# Shaping a nanobody against the PSP1 C-terminal domain of YaaT

A glutamate projects from a helix in the PSP1 C-terminal domain of Bacillus subtilis stage 0 sporulation protein YaaT, placing a negative charge beside a hydrophobic patch. This domain is the target, and the binder is a nanobody.

Target sequence: RKVIRVADDRDLLIVEENKQEALSAFDICQKKVIEHGLDMKLVDVEFTFDRNKVIFYFTADGRVDFRELVKDLASIFKTRIELRQI

Starting nanobody: QLQLVESGGGLVQAGGSMRLSCAASRNIDTFSMGWHRQAPGKQRELVAKIIYITPTYADSVKGRFTISRDNTKNTVYLQMNSLKVEDTAVYYCAAFDRREQEYYWGQGTQVTVSS

Co-folded model of the target and the binder:
């Protein structure tokens, strides 16, 4: 028999906080992409399950040098940063 | 385990200013930090939050309150200007740890704004 627990107010607060953090991370990265003048389009952000890393997914037509972007993002997020082309 | 201790509350006249502090028991670099308040007979409401480097505010306090953090001191501040009687409440510091998926609350500090 499977027991189904109704989410309490704490569960809902945590879900909302995670959504806001993802939106904030996306927005910060997008602004930094513009600031650095990089020719890439940010598509999505993911926090890995082990919480050791933030992955930013992007598309680009050519090669992009994002070393300075990664330095900025690492200083802001205090977490490992991975940019992944899709 | 994260402990949050608020300070700086008290009695202030309407139109006045007050600064609240929230001391954290350990490093808060990766925490989302915020201030909530609860007036008598009312539900606790968000006042201000800072996620990474981005502050956000409830409409009722925009332009009057400023949230800031000093991670080297593990401390979060709420600068409250142009205080109104309606700002009277217990103010709570809150932290969200994305890595642990935990919310932490302080015990609160009373702010009373008299006319």
């Amino acid at each position: 028999r499977k027991v189904i627990r109704v989410a309490d107010d704490r569960d809902l607060l945590i879900v909302e906080e995670n959504k806001q953090e993802a939106l904030s991370a996306f927005d910060i990265c997008q602004k930094k992409v513009i600031e650095h003048g990089l020719d890439m389009k940010l598509v999505d952000v993911e926090f890995t399950f082990d919480r050791n890393k933030v992955i930013f997914y992007f598309t680009a037509d050519g090669r992009v040098d994002f070393r300075e972007l990664v330095k900025d993002l690492a200083s802001i997020f205090k977490t490992r940063i991975e940019l992944r082309q899709i | 385990q994260l402990q949050l201790v608020e300070s700086g509350g008290g009695l202030v006249q309407a139109g006045g200013s007050m600064r609240l502090s929230c001391a954290a028991s350990r490093n808060i670099d990766t925490f989302s930090m915020g201030w909530h308040r609860q007036a008598p007979g009312k539900q606790r409401e968000l006042v201000a939050k800072i996620i990474y480097i981005t502050p956000t505010y409830a409409d009722s306090v925009k332009g009057r309150f400023t949230i800031s953090r000093d991670n080297t001191k593990n401390t979060v501040y709420l600068q409250m200007n142009s205080l109104k009687v309606e700002d009277t409440a217990v103010y709570y510091c809150a932290a969200f740890d994305r890595r642990e998926q935990e919310y932490y609350w302080g015990q609160g500090t009373q702010v009373t704004v008299s006319s």

All structures and effects on binding here are computed estimates, untested by experiment. Numbering is sequential along each chain and follows no antibody scheme.

That glutamate is target Glu21, and the patch includes Ile28, Ile76 and Phe77. The binder's CDR2 loop covers the patch, while CDR3 follows the target helix from Arg10 to Glu21 and reaches the loops carrying Arg51 and Lys78. Each round mutates the incumbent, the best design so far, and is judged against it.

## The hydrophobic patch and Glu21

Binder Ile53, in CDR2, rests on target Ile28 and Ile76. Would I53Y strengthen the modelled grip? No, predicted binding stays roughly where it was, and the starting design remains the incumbent. Tyrosine touches the same residues, so its extra bulk apparently adds little.

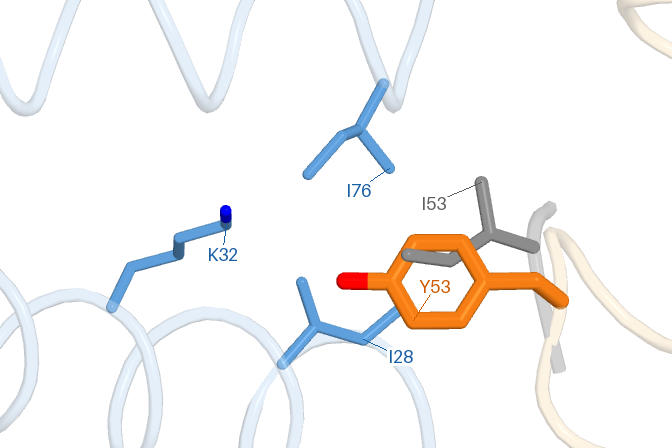
I53Y, with the old side chain in gray, the new one in orange, and target Ile28, Lys32 and Ile76 in blue. These views use one predicted model apiece and draw its polar contacts as dashes; a bond that most other predictions lack is treated as absent in the text.

Binder Arg98, in CDR3, lies against target Glu21, forms a salt bridge with it, and makes a hydrogen bond to Thr79 and a backbone hydrogen bond to Arg51. Does the R98L variant retain less predicted affinity than the incumbent? No, it is predicted to hold far more, and it becomes the incumbent.

Leucine keeps the packing and the backbone bond, while binder Tyr52 replaces Ser32 as a hydrogen-bond partner of target Glu21. Perhaps stripping water from arginine costs more here than its salt bridge repays.

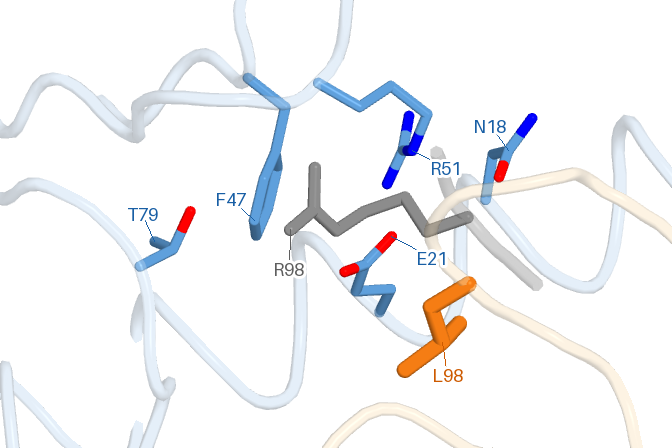
R98L beside target Glu21, Arg51 and Thr79.

Binder Tyr52, in CDR2, now hydrogen-bonds to target Glu21 and nestles against Glu21, Ile76 and Phe77. Does Y52R cost anything in computed binding? Yes, the predicted loss is large, so tyrosine stays. Arginine forms a salt bridge with Glu21 and still touches Ile76 and Phe77, but no longer packs against the glutamate. A charge pair seems a poor substitute for a ring in these partly hydrophobic surroundings.

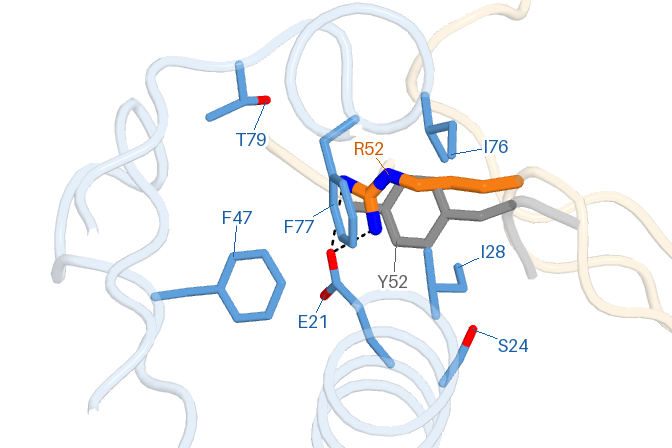
Y52R among target Glu21, Ile76 and Phe77.

## CDR3 around target Arg51

Binder Arg99 hydrogen-bonds to target Thr79 and to the backbone of Arg51 and Lys78. Would R99W tighten the modelled grip? No, the predicted grip weakens, and arginine is kept. Tryptophan leans on Arg51 but makes none of those bonds. A flexible side chain with several donors probably suits these loops better than a rigid ring.

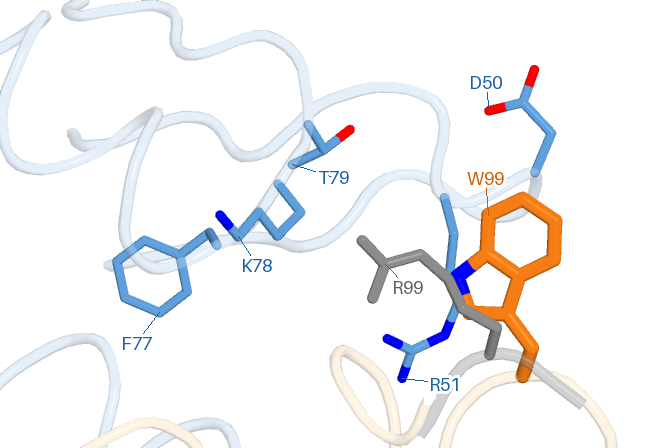
R99W near target Arg51, Lys78 and Thr79.

Binder Gln101 touches target Arg51, hydrogen-bonds to Asn18 and makes a backbone bond to Arg10. Does the Q101S variant retain less predicted affinity? No, it retains about the same in the model, and the incumbent stands. Serine keeps the backbone bond and trades the other contacts for packing against target Ile14, which may offset their loss.

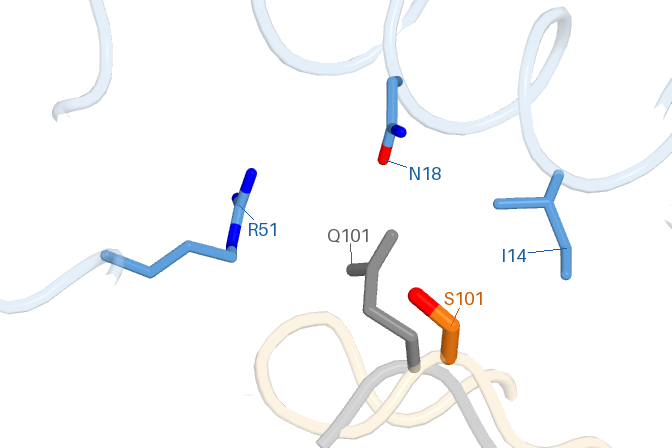
Q101S with target Ile14, Asn18 and Arg51.

## Along the helix, from Ile14 to Lys31

Binder Thr54, in CDR2, hydrogen-bonds to target Ser24, while binder Leu98 sits against Glu21 and makes a backbone bond to Arg51. Do T54E and L98R together cost any computed binding? Yes, predicted binding is lost, and neither is kept.

Glu54 keeps the Ser24 bond, touches target Ile28 and forms a salt bridge with Lys31, but also approaches the negatively charged Asp27. Arg98 regains its Glu21 salt bridge. The R98L round makes the returning arginine the likelier cause, though the effect of T54E alone is unknown.

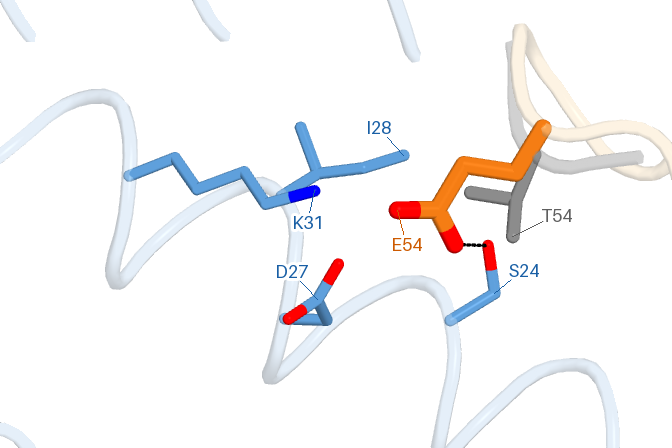
T54E alongside target Ser24, Asp27, Ile28 and Lys31.

Binder Tyr52 offers its hydroxyl to target Glu21 and also contacts Ile76 and Phe77. Would Y52F, which removes the hydroxyl, strengthen the modelled grip? No, predicted binding hardly moves, and tyrosine remains. Phenylalanine settles against target Glu21, Ser24, Ala25, Ile28 and Phe77. In this incumbent, that packing may compensate for the missing hydrogen bond.

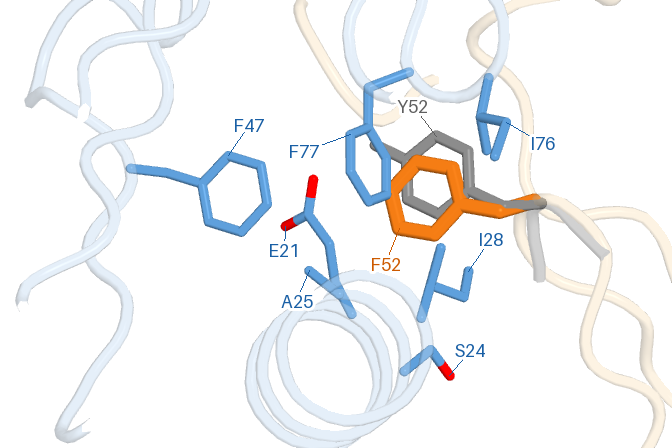
Y52F amid target Glu21, Ser24, Ala25, Ile28 and Phe77.

In CDR3, binder Phe96 covers target Ile14 and Glu17, and binder Leu98 has its Glu21 contact and backbone bond to Arg51. Does a variant with F96Y and L98Y retain less predicted affinity? No, it is computed to hold more, and both mutations enter the incumbent.

Tyr98 loses the backbone bond but spreads across target Glu17, Glu21 and Arg51, whereas Tyr96 touches only Glu17. The broader reach at 98 could explain the gain, although this round cannot separate the two mutations.

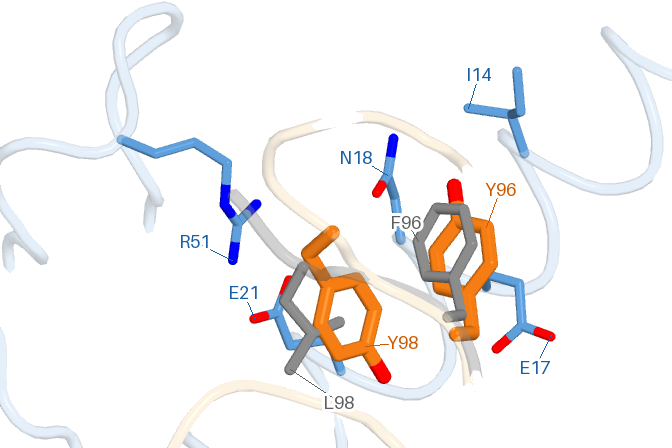
F96Y and L98Y with target Ile14, Glu17, Glu21 and Arg51.

Binder Tyr52 now lies against target Glu21, Phe47 and Phe77, still hydrogen-bonded to the glutamate. Does Y52N cost anything in modelled binding? Yes, a great deal is predicted to be lost, and the mutation is dropped. The variant cannot be placed reliably on the target, so there are no contacts to interpret. Asparagine is plausibly too small and polar to replace the ring.

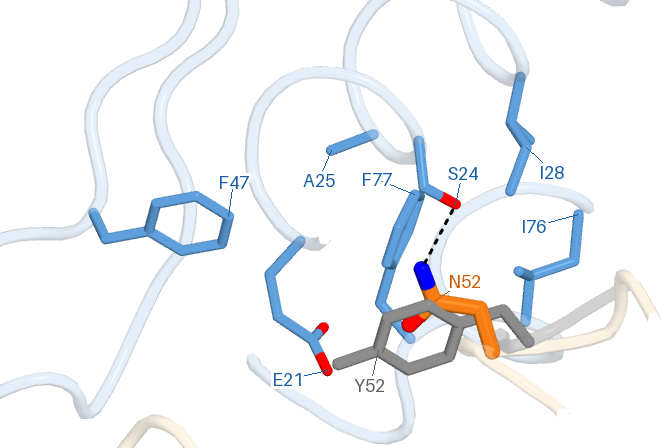
Y52N with target Glu21, Phe47 and Phe77.

Binder Tyr96 contacts only target Glu17. Would Y96F strengthen the modelled grip? Yes, it slightly strengthens predicted binding and is carried forward. Phenylalanine recovers target Ile14, which probably prefers a ring without a hydroxyl. Nearby, binder Gln101 gains a hydrogen bond to target Asn18, and binder Tyr103 gains contacts with target Leu13. Since undoing F96Y helps a little, the earlier paired gain can now be credited to L98Y.

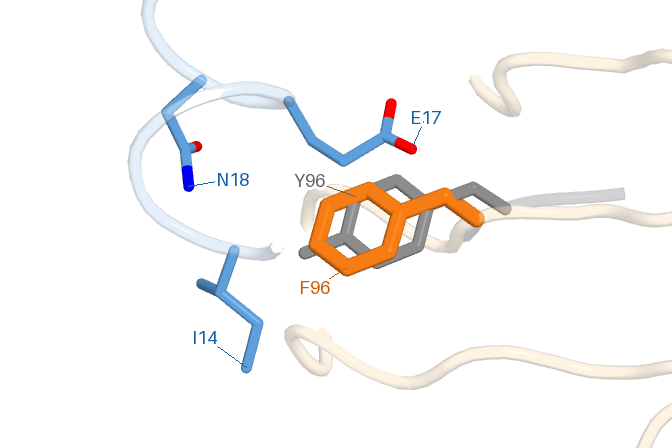
Y96F next to target Ile14, Glu17 and Asn18.

Binder Tyr52 hydrogen-bonds to target Glu21 and again touches Ile76 and Phe77. With binder Tyr98 now present, does the Y52F variant retain less predicted affinity? Yes, it retains less in the model, and the incumbent stands.

Phenylalanine packs much as before and adds target Phe47, but cannot hydrogen-bond to Glu21. The same mutation is about neutral alongside Leu98, so the hydroxyl's value seems to depend on position 98. The contacts do not show why.

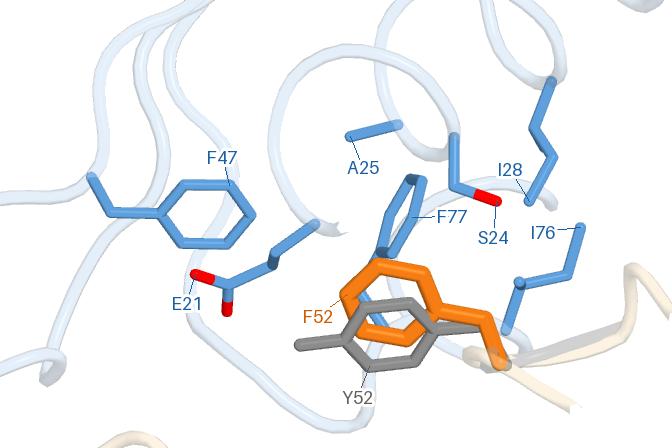
Y52F among target Glu21, Ala25, Ile28, Phe47 and Phe77.

## The flanks at Arg10 and Ile28

Binder Thr54 now only grazes target Ser24 and Ile28, and binder Gln101 hydrogen-bonds to target Asn18. Do T54S and Q101Y cost any computed binding? Yes, a little is predicted to be lost, so neither is kept. Ser54 rests on Ile28, while Tyr101 gives up Asn18 for contact with target Ile14 and a backbone bond to Arg10. The small decline cannot be assigned to either mutation.

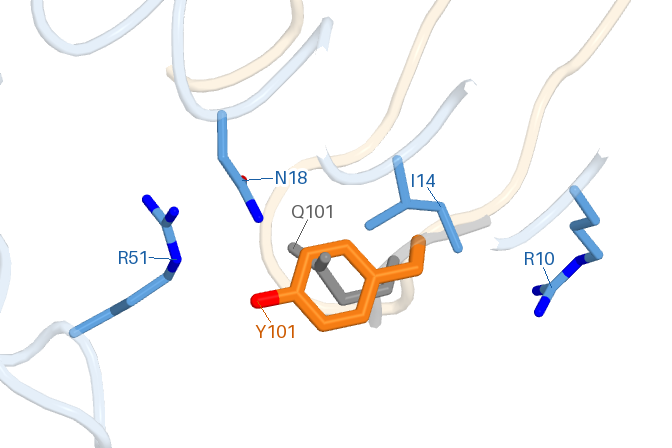
Q101Y near target Arg10, Ile14, Asn18 and Arg51.

Binder Gln101 has its bond to target Asn18, and its neighbour Glu102 forms a salt bridge with target Arg10. Would Q101M with E102T improve the modelled grip? No, the pair weakens predicted binding and is discarded.

Met101 touches target Ile14 and makes a backbone bond to Arg10, which Thr102 scarcely reaches. Losing the salt bridge is a plausible cause, given that position 101 tolerates serine, but E102T is not tested alone.

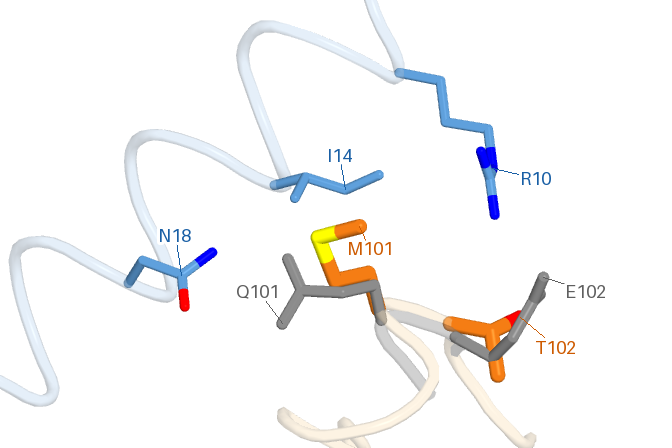
Q101M and E102T with target Arg10, Ile14 and Asn18.

## Where CDR2 and CDR3 meet

Binder Tyr52 bonds to target Glu21 and contacts Ile76 and Phe77, while binder Tyr98 spans target Glu17, Glu21 and Arg51. Does a variant with Y52F and Y98R retain less predicted affinity? Yes, it is computed to retain far less, and both tyrosines stay. The model gives no dependable binding arrangement. Earlier rounds disfavor both Arg98 and, in this incumbent, Phe52, so each may contribute.

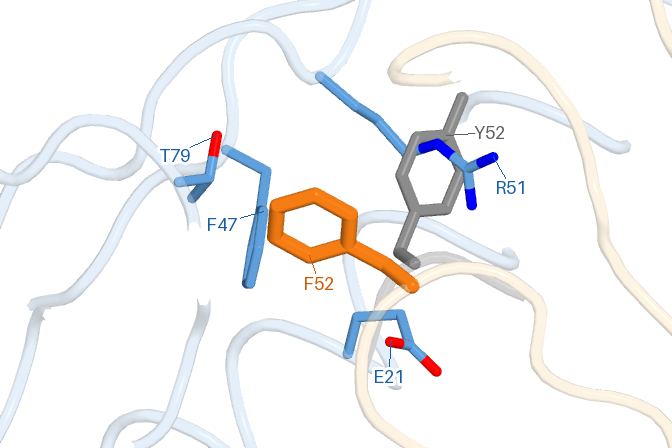
Y52F, with the old binder laid onto the new pose, near target Glu21, Phe47, Arg51 and Thr79.

Binder Ile51, in CDR2, sits against target Gln20 and Ser24. Does I51R cost anything in modelled binding? Yes, predicted binding falls sharply, and isoleucine is retained. The variant's position on the target is too uncertain to supply an explanation. A long, charged side chain may fit badly where a compact hydrophobic one meets the helix.

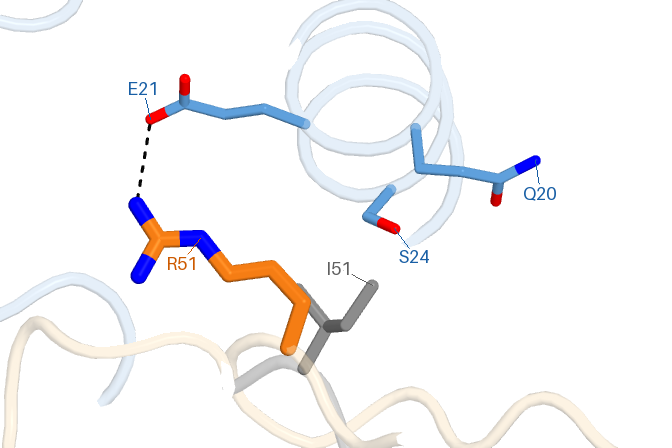
I51R beside target Gln20, Glu21 and Ser24.

Binder Tyr52 links target Glu21 with Ile76 and Phe77. Would Y52V strengthen the modelled grip? No, it greatly weakens predicted binding, and the incumbent is unchanged. No trustworthy placement emerges for this variant. Valine is hydrophobic yet fares badly, as asparagine and arginine do, which suggests that this position needs the size and flat shape of an aromatic ring.

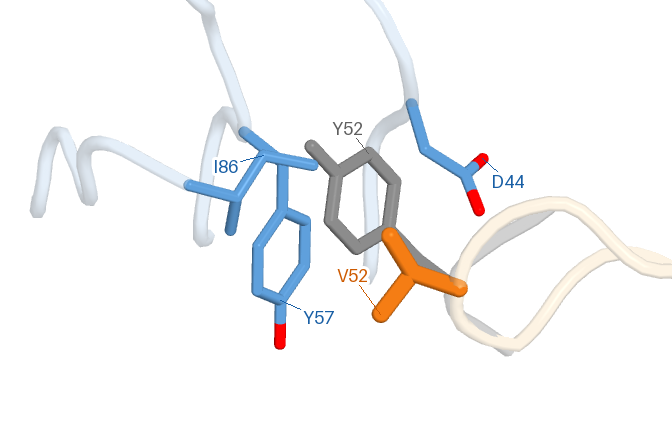
Y52V, with the old binder laid onto the new pose, and target Asp44, Tyr57 and Ile86.

## The Asp50 loop and Asn18

Binder Arg99 now hydrogen-bonds to the backbone of target Asp50 and lies along Arg51. Does the R99W variant retain less predicted affinity in this setting? Yes, it retains less in the model, so arginine stays. Tryptophan touches Asp50 and Arg51 without a hydrogen bond, and binder Tyr98 loses its contact with target Arg51. Both R99W rounds suggest that bonding to the target's loop backbone is worth more than added bulk.

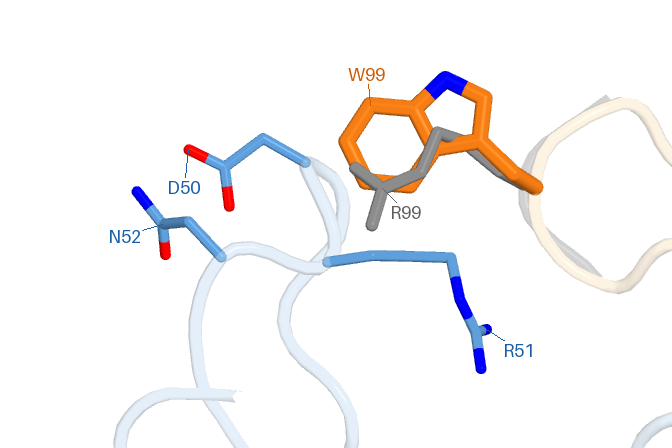
R99W by target Asp50, Arg51 and Asn52.

Binder Gln101 hydrogen-bonds to target Asn18. Does shortening it with Q101N cost any computed binding? There is no clear cost; predicted binding holds, and the incumbent stays. Asparagine keeps the Asn18 bond and adds contact with target Ile14 and a backbone bond to Arg10, while binder Tyr103 loses its bond to the backbone of target Leu13. These changes may roughly cancel.

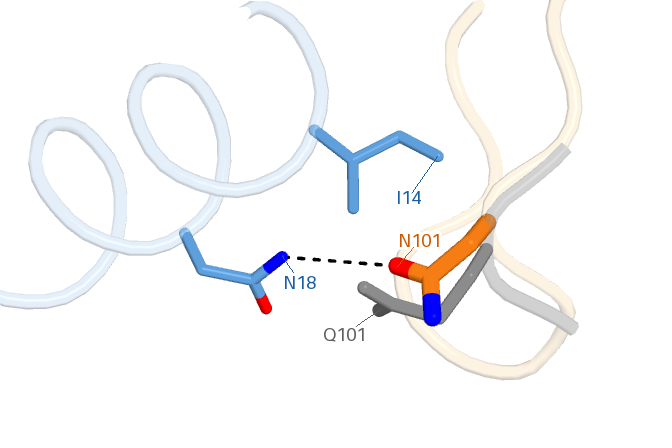
Q101N with target Ile14 and Asn18.

## The whole interface

The best design overall: QLQLVESGGGLVQAGGSMRLSCAASRNIDTFSMGWHRQAPGKQRELVAKIIYITPTYADSVKGRFTISRDNTKNTVYLQMNSLKVEDTAVYYCAAFDYREQEYYWGQGTQVTVSS

It differs from the start only by R98Y, reached by way of leucine. It is predicted to bind far better, and its interface is modelled with confidence.

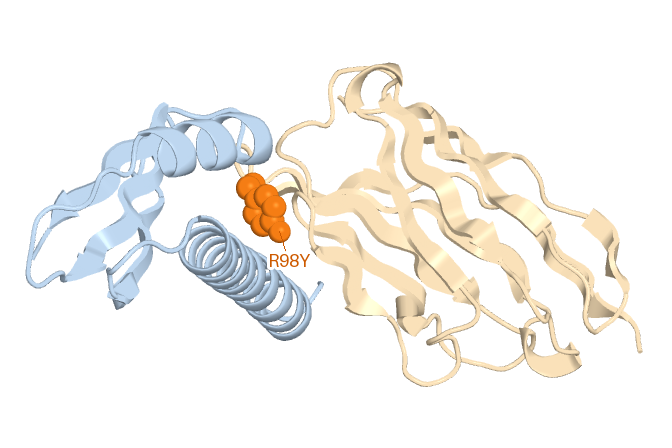
The final complex, with the target in pale blue, the binder in pale orange and the R98Y side chain as orange spheres.

The predictions favor uncharged aromatic side chains around target Glu21. At binder position 98, tyrosine does better than leucine, and leucine far better than arginine. Position 52 calls for a ring against the hydrophobic patch, preferably tyrosine once Tyr98 is present. Beside them, the predictions prefer isoleucine to arginine at binder position 51 and, slightly, phenylalanine to tyrosine at 96.

Charged binder residues appear better suited to the edges. Arg99 is favored over tryptophan against the target's loop backbone, and Glu102 may be worth keeping opposite target Arg10. Binder Lys49 and Tyr103 engage target Glu17, though no round tests them. Positions 53 and 101 accept the single substitutions tried, without a clear predicted gain.

The predictions argue most strongly against small side chains at binder position 52 and against arginine at 51, 52 or 98, even where it forms a salt bridge with target Glu21.